Student: The binder covers a largely helical surface, rich in aliphatic and aromatic side chains, on a DUF3846 domain-containing protein from Brevibacterium.

The target is: MNHTALRIDTDGTHRAVTIGSDDCLPRELGCDYIDCVVFTLTATAESIDVWVDDEGAFNQEANVLGTIALKEVCGTSATEYFAYQHVLYGPLLITGSGEELSSISEAAARAIASKLETYLNANL

The starting minibinder is: MDEREELLRFVKERAENVAEEIAELGGDDPDDLLERLKKQWEEWIELEKSDLDDAQVLEKAVLILAALSKIERLIKRKKRRRKRKKRKRRKR

Co-folded model of the target and the binder:
């Protein structure tokens, strides 16, 4: 079963990728151990899974724009967001949330990509 | 109090907490951790004085927070008895 994920690289670029199974997540991220951070989008109450390198803080760049985009779609102030969430490191791989691997919804992917583009355009 | 001022205060408080953690750690490595922290204090001072817009302030604040989080993780690794395989999953 193929699923669509949103990939966000540390330079803020993004693309859709196809994931065939849970085994593909570590390969796509390029690491041995992965971690999952769950977010809930304010506008839709939809949950998403953000997959990252579990050791990313030690050997990867901070994903500044990806972190900011996720903060924005959660609809909270930066202070409130960072009281409970950490900066994410390395490439991000975003899927739907659930007991089994699922595709990110088209709406969630568009919302996140829209926020990324806003910050990419501002920083040129 | 506006969002910029709140964010800068939050980052400052986070750096102060890291400074306390370094002081409590002791041992031979505190000088390296203190140097990493000092670098982030300097970044914070420059950010507070800057004329940057809110988006740029947020971006730089996130960079400082990332560096502080890295120092915190290094402190935790030094406190442990070398159980490198253990990882903590963040809660929502």
């Amino acid at each position: 079963m193929n699923h669509t994920a949103l990939r966000i690289d540390t330079d803020g670029t993004h693309r859709a990728v196809t994931i065939g199974s849970d085994d593909c997540l570590p390969r796509e991220l390029g690491c041995d151990y992965i971690d999952c951070v769950v977010f809930t989008l304010t506008a839709t109450a939809e949950s998403i899974d953000v997959w990252v390198d579990d050791e990313g803080a030690f050997n990867q760049e901070a994903n500044v724009l990806g972190t900011i985009a996720l903060k924005e779609v959660c609809g909270t102030s930066a202070t409130e967001y960072f009281a409970y969430q950490h900066v994410l490191y390395g490439p991000l791989l975003i899927t739907g949330s659930g007991e089994e691997l699922s595709s990110i919804s088209e709406a969630a992917a568009r919302a996140i990509a829209s926020k990324l583009e806003t910050y990419l355009n501002a920083n040129l | 109090m506006d969002e910029r001022e709140e964010l800068l205060r939050f980052v400052k408080e986070r750096a102060e907490n890291v400074a306390e953690e370094i002081a409590e750690l002791g041992g031979d490595d505190p000088d390296d951790l203190l140097e990493r922290l000092k670098k982030q204090w300097e970044e914070w001072i420059e950010l507070e004085k800057s004329d940057l817009d809110d988006a740029q302030v947020l971006e730089k604040a996130v960079l400082i927070l990332a560096a502080l989080s890295k120092i915190e993780r290094l402190i935790k690794r030094k406190k442990r008895r070398r159980k490198r395989k253990k990882r903590k999953r963040r809660k929502r």

How do they meet?

Tutor: Binder helix 3 runs from target Tyr119 across Ile68, Val64 and Tyr89 to Phe58, while helix 1 lies against target Ala78, Thr79, Phe82 and Ala83. All structures and outcomes here are computed predictions, untested by experiment. Each trial mutates the best design so far, the parent.

Student: Is S69G predicted to retain less affinity than the parent?

Tutor: No, far more, and it becomes the parent. Either residue only grazes target Tyr89, but binder Lys70 now rests on that ring and hydrogen-bonds to the target's Gln60 backbone. Removing the side chain may let helix 3 settle closer.

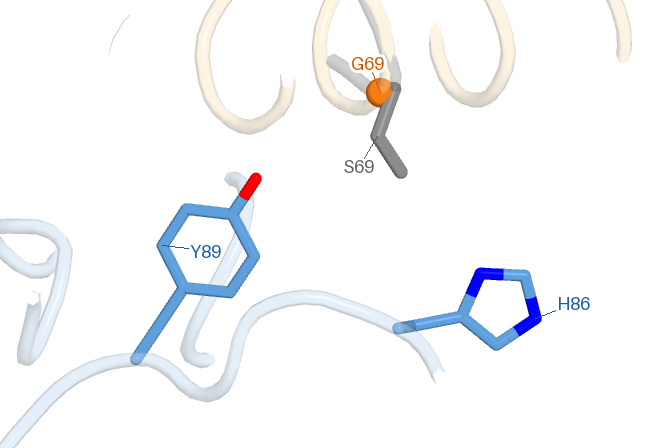
S69G beside target His86 and Tyr89, with the old side chain gray, the new orange and target residues blue. Each close-up shows one of several predicted models, with close polar atoms joined by dashes; some don't hold up in repeat predictions, and the text doesn't count them.

Student: Does V62I push affinity up or down?

Tutor: Sharply down, in the prediction. Both side chains touch target Val64, Ile68, Phe82 and Val87, but binder Lys70 loses its new contacts. The extra carbon may wedge helix 3 outward.

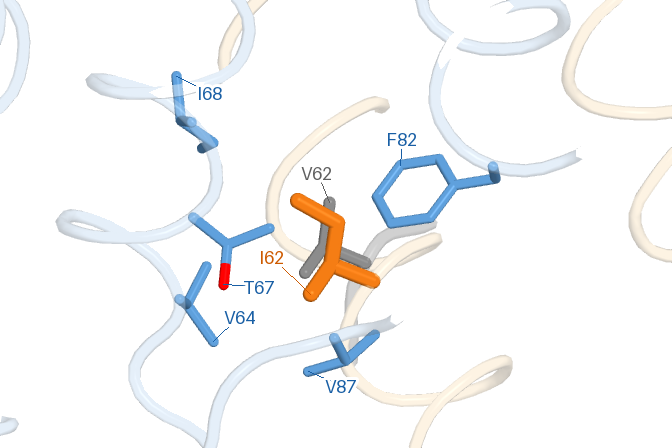
V62I among target Val64, Ile68, Phe82 and Val87.

Student: Rank R73I against the parent: which binds more strongly?

Tutor: The parent, as modelled. On helix 3, arginine lies against target Ala57 and Phe58; isoleucine, perhaps too short, reaches only Phe58. Binder Lys70 also loses its hydrogen bond.

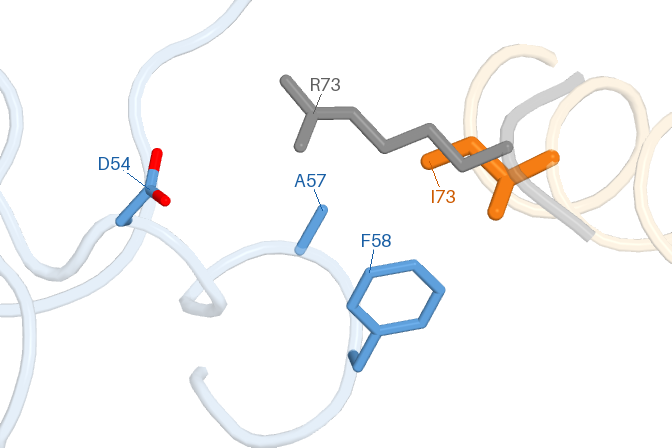
R73I near target Asp54, Ala57 and Phe58.

Student: Does E6L+R77Y retain less affinity?

Tutor: Yes, far less is predicted. In the parent, Glu6 touches target Thr79 and Arg77 touches target Phe58. The variant cannot be placed reliably, so neither mutation can be singled out.

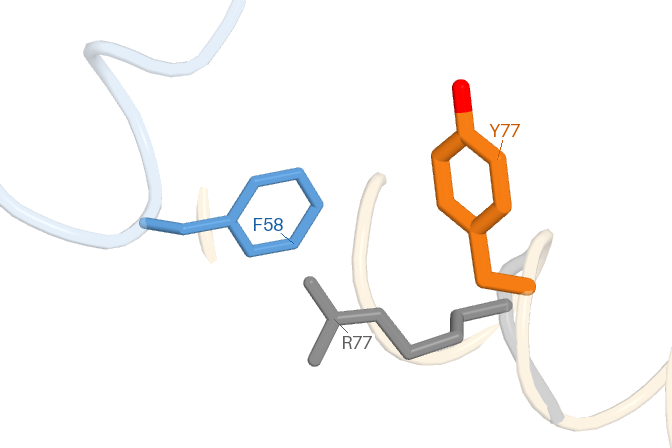
R77Y near target Phe58, overlaid on the parent's pose.

Student: I'd welcome your opinion on which way E3K moves affinity.

Tutor: Far down, computationally. Binder Glu3, on helix 1, merely brushes target Ser77, yet reversing its charge leaves no dependable binding arrangement. That faint contact doesn't explain the drop.

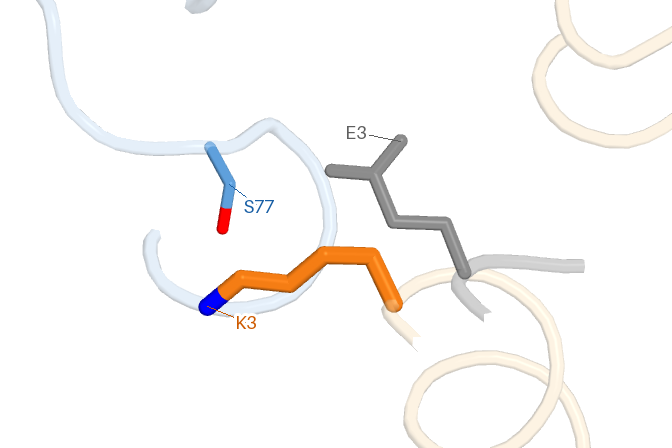
E3K near target Ser77.

Student: Which binds more strongly, K70R or the parent?

Tutor: K70R is predicted stronger and is kept. Lysine hydrogen-bonds to the backbone of target Gln60; arginine bonds to that of Ala57 too, still leaning on Tyr89. Its broad guanidinium group probably bridges the backbone oxygens better.

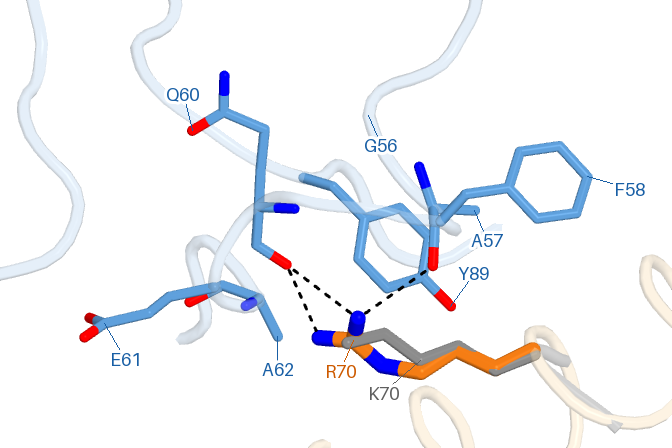
K70R with target Ala57, Gln60 and Tyr89.

Student: Does A55P+E59I hold less affinity than this new parent?

Tutor: Yes, far less is expected. Binder Ala55 touches target Tyr119, and binder Glu59 lies along target Leu65, Ile68, Tyr119 and Leu124, but the variant's placement is uncertain. Proline may distort the start of helix 3, though this pair cannot prove it.

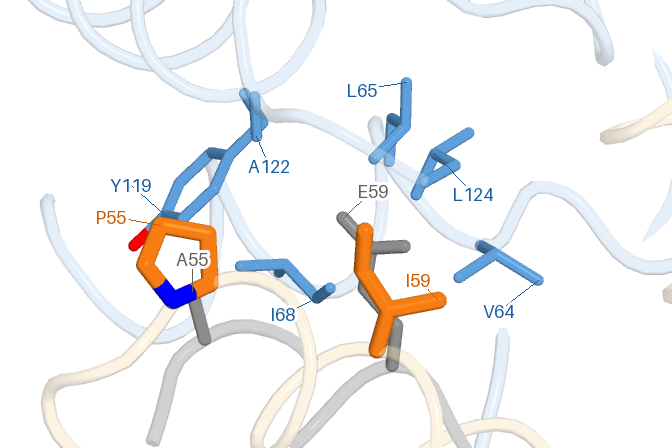
A55P+E59I near target Leu65, Ile68, Tyr119 and Leu124.

Student: Does R73Y+R77E send affinity up or down?

Tutor: Down, by prediction. Tyrosine keeps arginine's contacts with target Ala57 and Phe58, but binder position 77 lets go of Phe58, and binder Arg70 leaves the target's Tyr89 ring. Glutamate probably suits an aromatic face less than arginine does, although either mutation could contribute.

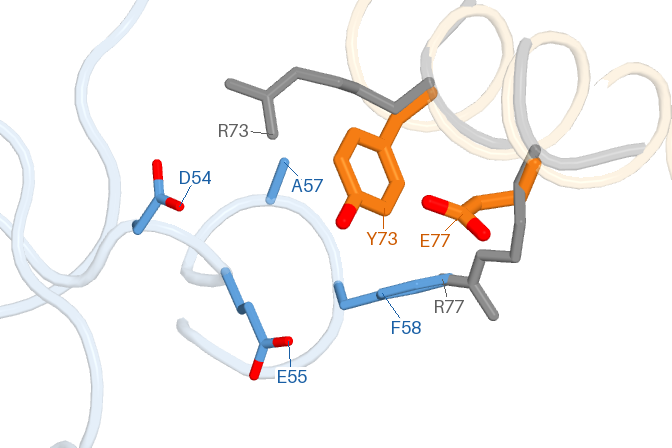
R73Y+R77E with target Asp54, Glu55, Ala57 and Phe58.

Student: How does E6K+A66G rank against the parent?

Tutor: It is modelled as stronger, and both mutations carry forward. Binder position 6 skims target Thr79 either way. Glycine gives up alanine's packing against target Val87 and Tyr89 but keeps the backbone hydrogen bond to Tyr89. Binder Arg70 trades its own Tyr89 packing for such a bond and settles against target Ala57, while binder Val62 reaches target Thr67. This suggests a closer fit, without isolating glycine's share.

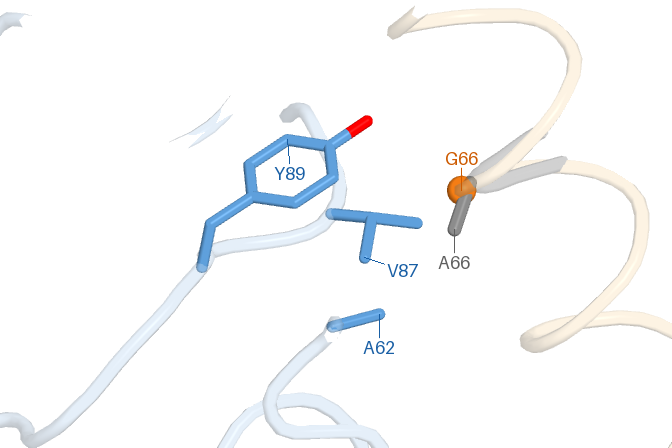
A66G beside target Ala62, Val87 and Tyr89.

Student: Does G66Y retain less affinity?

Tutor: Yes, far less in the prediction, with no convincing complex. Binder Gly66 is close enough for its backbone to bond to target Tyr89, so there is probably no room for a ring.

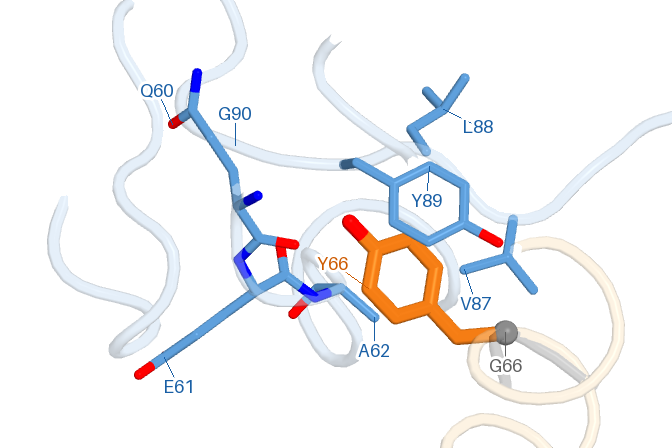
G66Y near target Ala62, Val87 and Tyr89, overlaid on the parent's pose.

Student: Would L65F+G66S raise or lower affinity?

Tutor: Lower it greatly, as computed. The parent's Leu65 meets target Phe82 and its Gly66 bonds to target Tyr89, whereas the variant finds no trustworthy position. Both mutations add bulk, so either might crowd the interface.

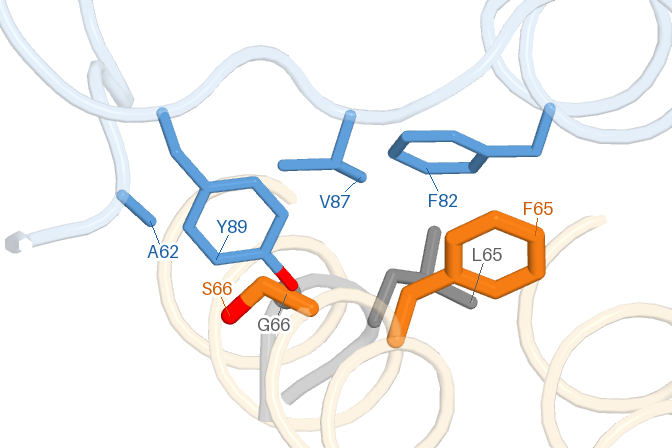
L65F+G66S with target Ala62, Phe82, Val87 and Tyr89.

Student: Rank L33Y against the parent.

Tutor: Their predicted affinities look equivalent, so the parent stays. Neither residue at this helix 2 position makes lasting contact with the target.

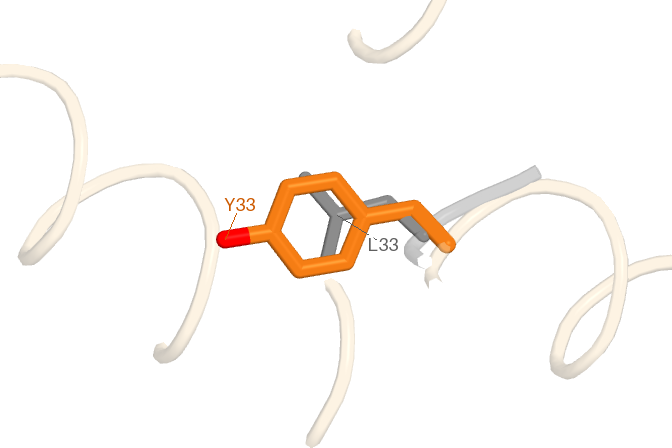
L33Y, with no target residue close enough to draw.

Student: Does E59I+L63E retain less affinity?

Tutor: No, it is predicted to hold more, and becomes the parent. Isoleucine keeps glutamate's contacts with target Leu65, Ile68 and Tyr119, and touches Asn123 instead of hydrogen-bonding to it. Binder position 63 stays against target Val64, while binder Val62 loses target Thr67 and Val87. Isoleucine plausibly suits its greasy surroundings, which casts suspicion on the earlier proline, but neither mutation is tested alone.

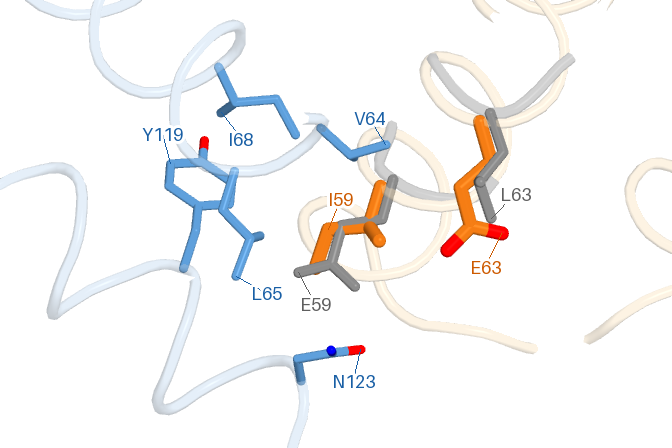
E59I+L63E with target Val64, Leu65, Ile68, Tyr119 and Asn123.

Student: In your opinion, does L74Y push affinity up or down?

Tutor: Neither direction, the prediction suggests, so leucine stays. Both residues lean from helix 3 onto target Phe58, and the ring finds no new partner.

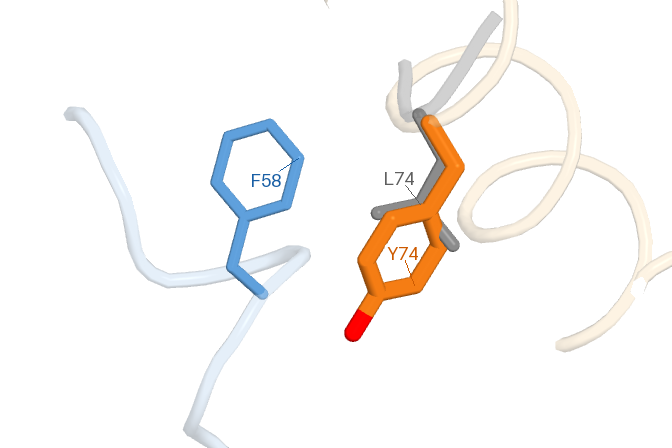
L74Y beside target Phe58.

Student: Which is stronger, R14K+L58Y or the parent?

Tutor: The parent, as modelled. Lysine loses arginine's hydrogen bond to the target's Phe82 backbone. Tyrosine adds target Lys71 and Ala78 to leucine's partners, Ile68 and Tyr119, but binder Leu7 loses Ala78. Either mutation may loosen helix 1.

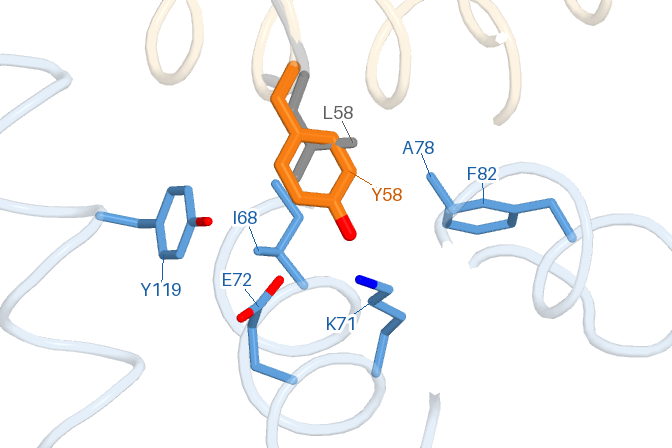
L58Y among target Ile68, Lys71, Ala78 and Tyr119.

Student: Does L74I retain less affinity?

Tutor: No, about the same is predicted, and the parent stands. Isoleucine also touches target Phe58, so this position seems tolerant of shape.

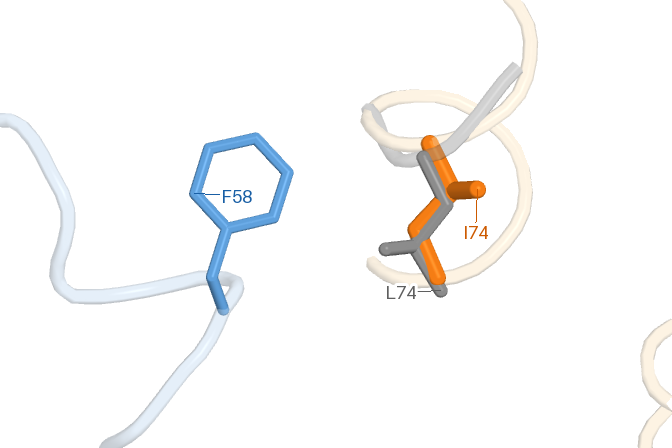
L74I beside target Phe58.

Student: Which way does R70K move affinity?

Tutor: Neither way appreciably, as computed, so arginine remains. Lysine now makes the same hydrogen bonds to target Ala57, Gln60 and Tyr89, and also rests on Tyr89. Arginine's earlier advantage may have depended on the surrounding sequence.

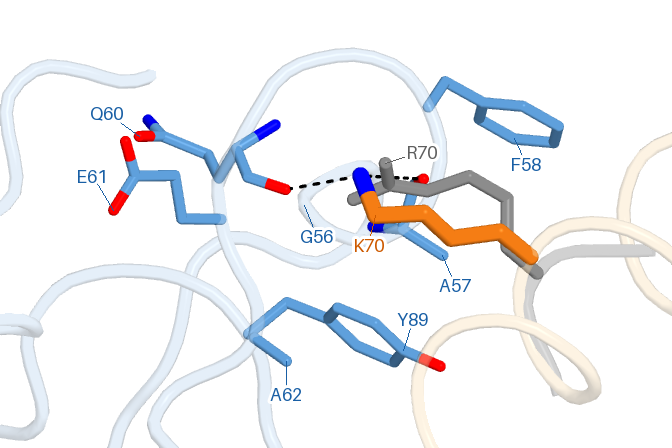
R70K with target Ala57, Gln60 and Tyr89.

Student: How does L65T rank against the parent?

Tutor: The parent is predicted to bind more strongly. Leucine touches target Phe82, whereas threonine meets Val87. Binder Arg14 gains a hydrogen bond to the target's Gln85 backbone, but binder Leu7 loses target Ala78, and binder Phe10 loses target Thr79 and Phe82. Leucine may help seat both helices around that ring.

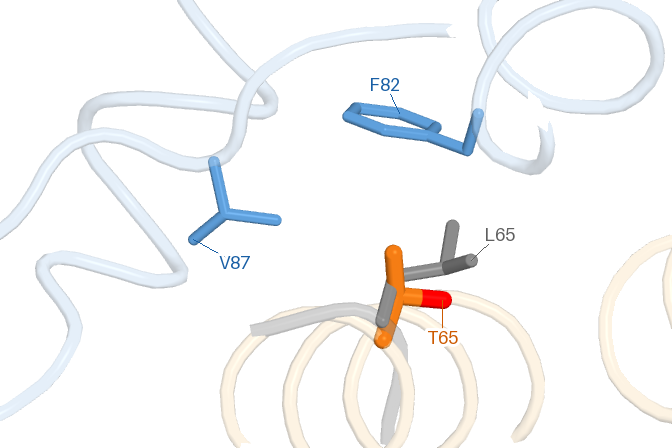
L65T near target Phe82 and Val87.

Student: Which design comes out best?

Tutor: The one carrying E6K+E59I+L63E+A66G+S69G+K70R, which has a confidently modelled interface and far stronger predicted binding than the start.

Its sequence is: MDEREKLLRFVKERAENVAEEIAELGGDDPDDLLERLKKQWEEWIELEKSDLDDAQVLIKAVEILGALGRIERLIKRKKRRRKRKKRKRRKR

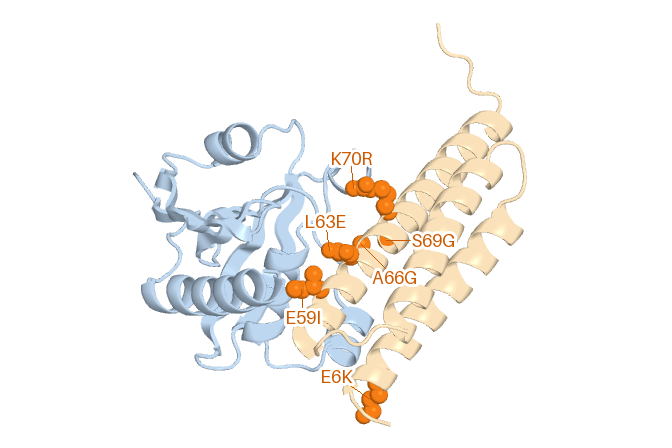
The final complex, with the target pale blue, the binder pale orange and side chains that differ from the start as orange spheres.

Student: What does this target want from a binder?

Tutor: The predictions favor a helix with very little bulk beside target Tyr89: glycine at binder position 69 and probably 66, followed by arginine or lysine at 70 to reach the backbone of target Ala57 and Gln60.

They also favor nonpolar side chains of fitting size. Binder Ala55, Leu58, Ile59 and Val62 cover the patch around target Ile68 and Tyr119, while binder Leu7, Phe10 and Leu65 cover target Ala78 and Phe82. At the edges, the favored design keeps Arg14 bonded to the target's Phe82 backbone, and Arg73 and Arg77 against target Phe58.

Binder positions 33 and 74 tolerate the mutations tried. The predictions argue against isoleucine at 62 or 73, threonine at 65, lysine at 3, a bulky residue at 66 and, less certainly, proline at 55.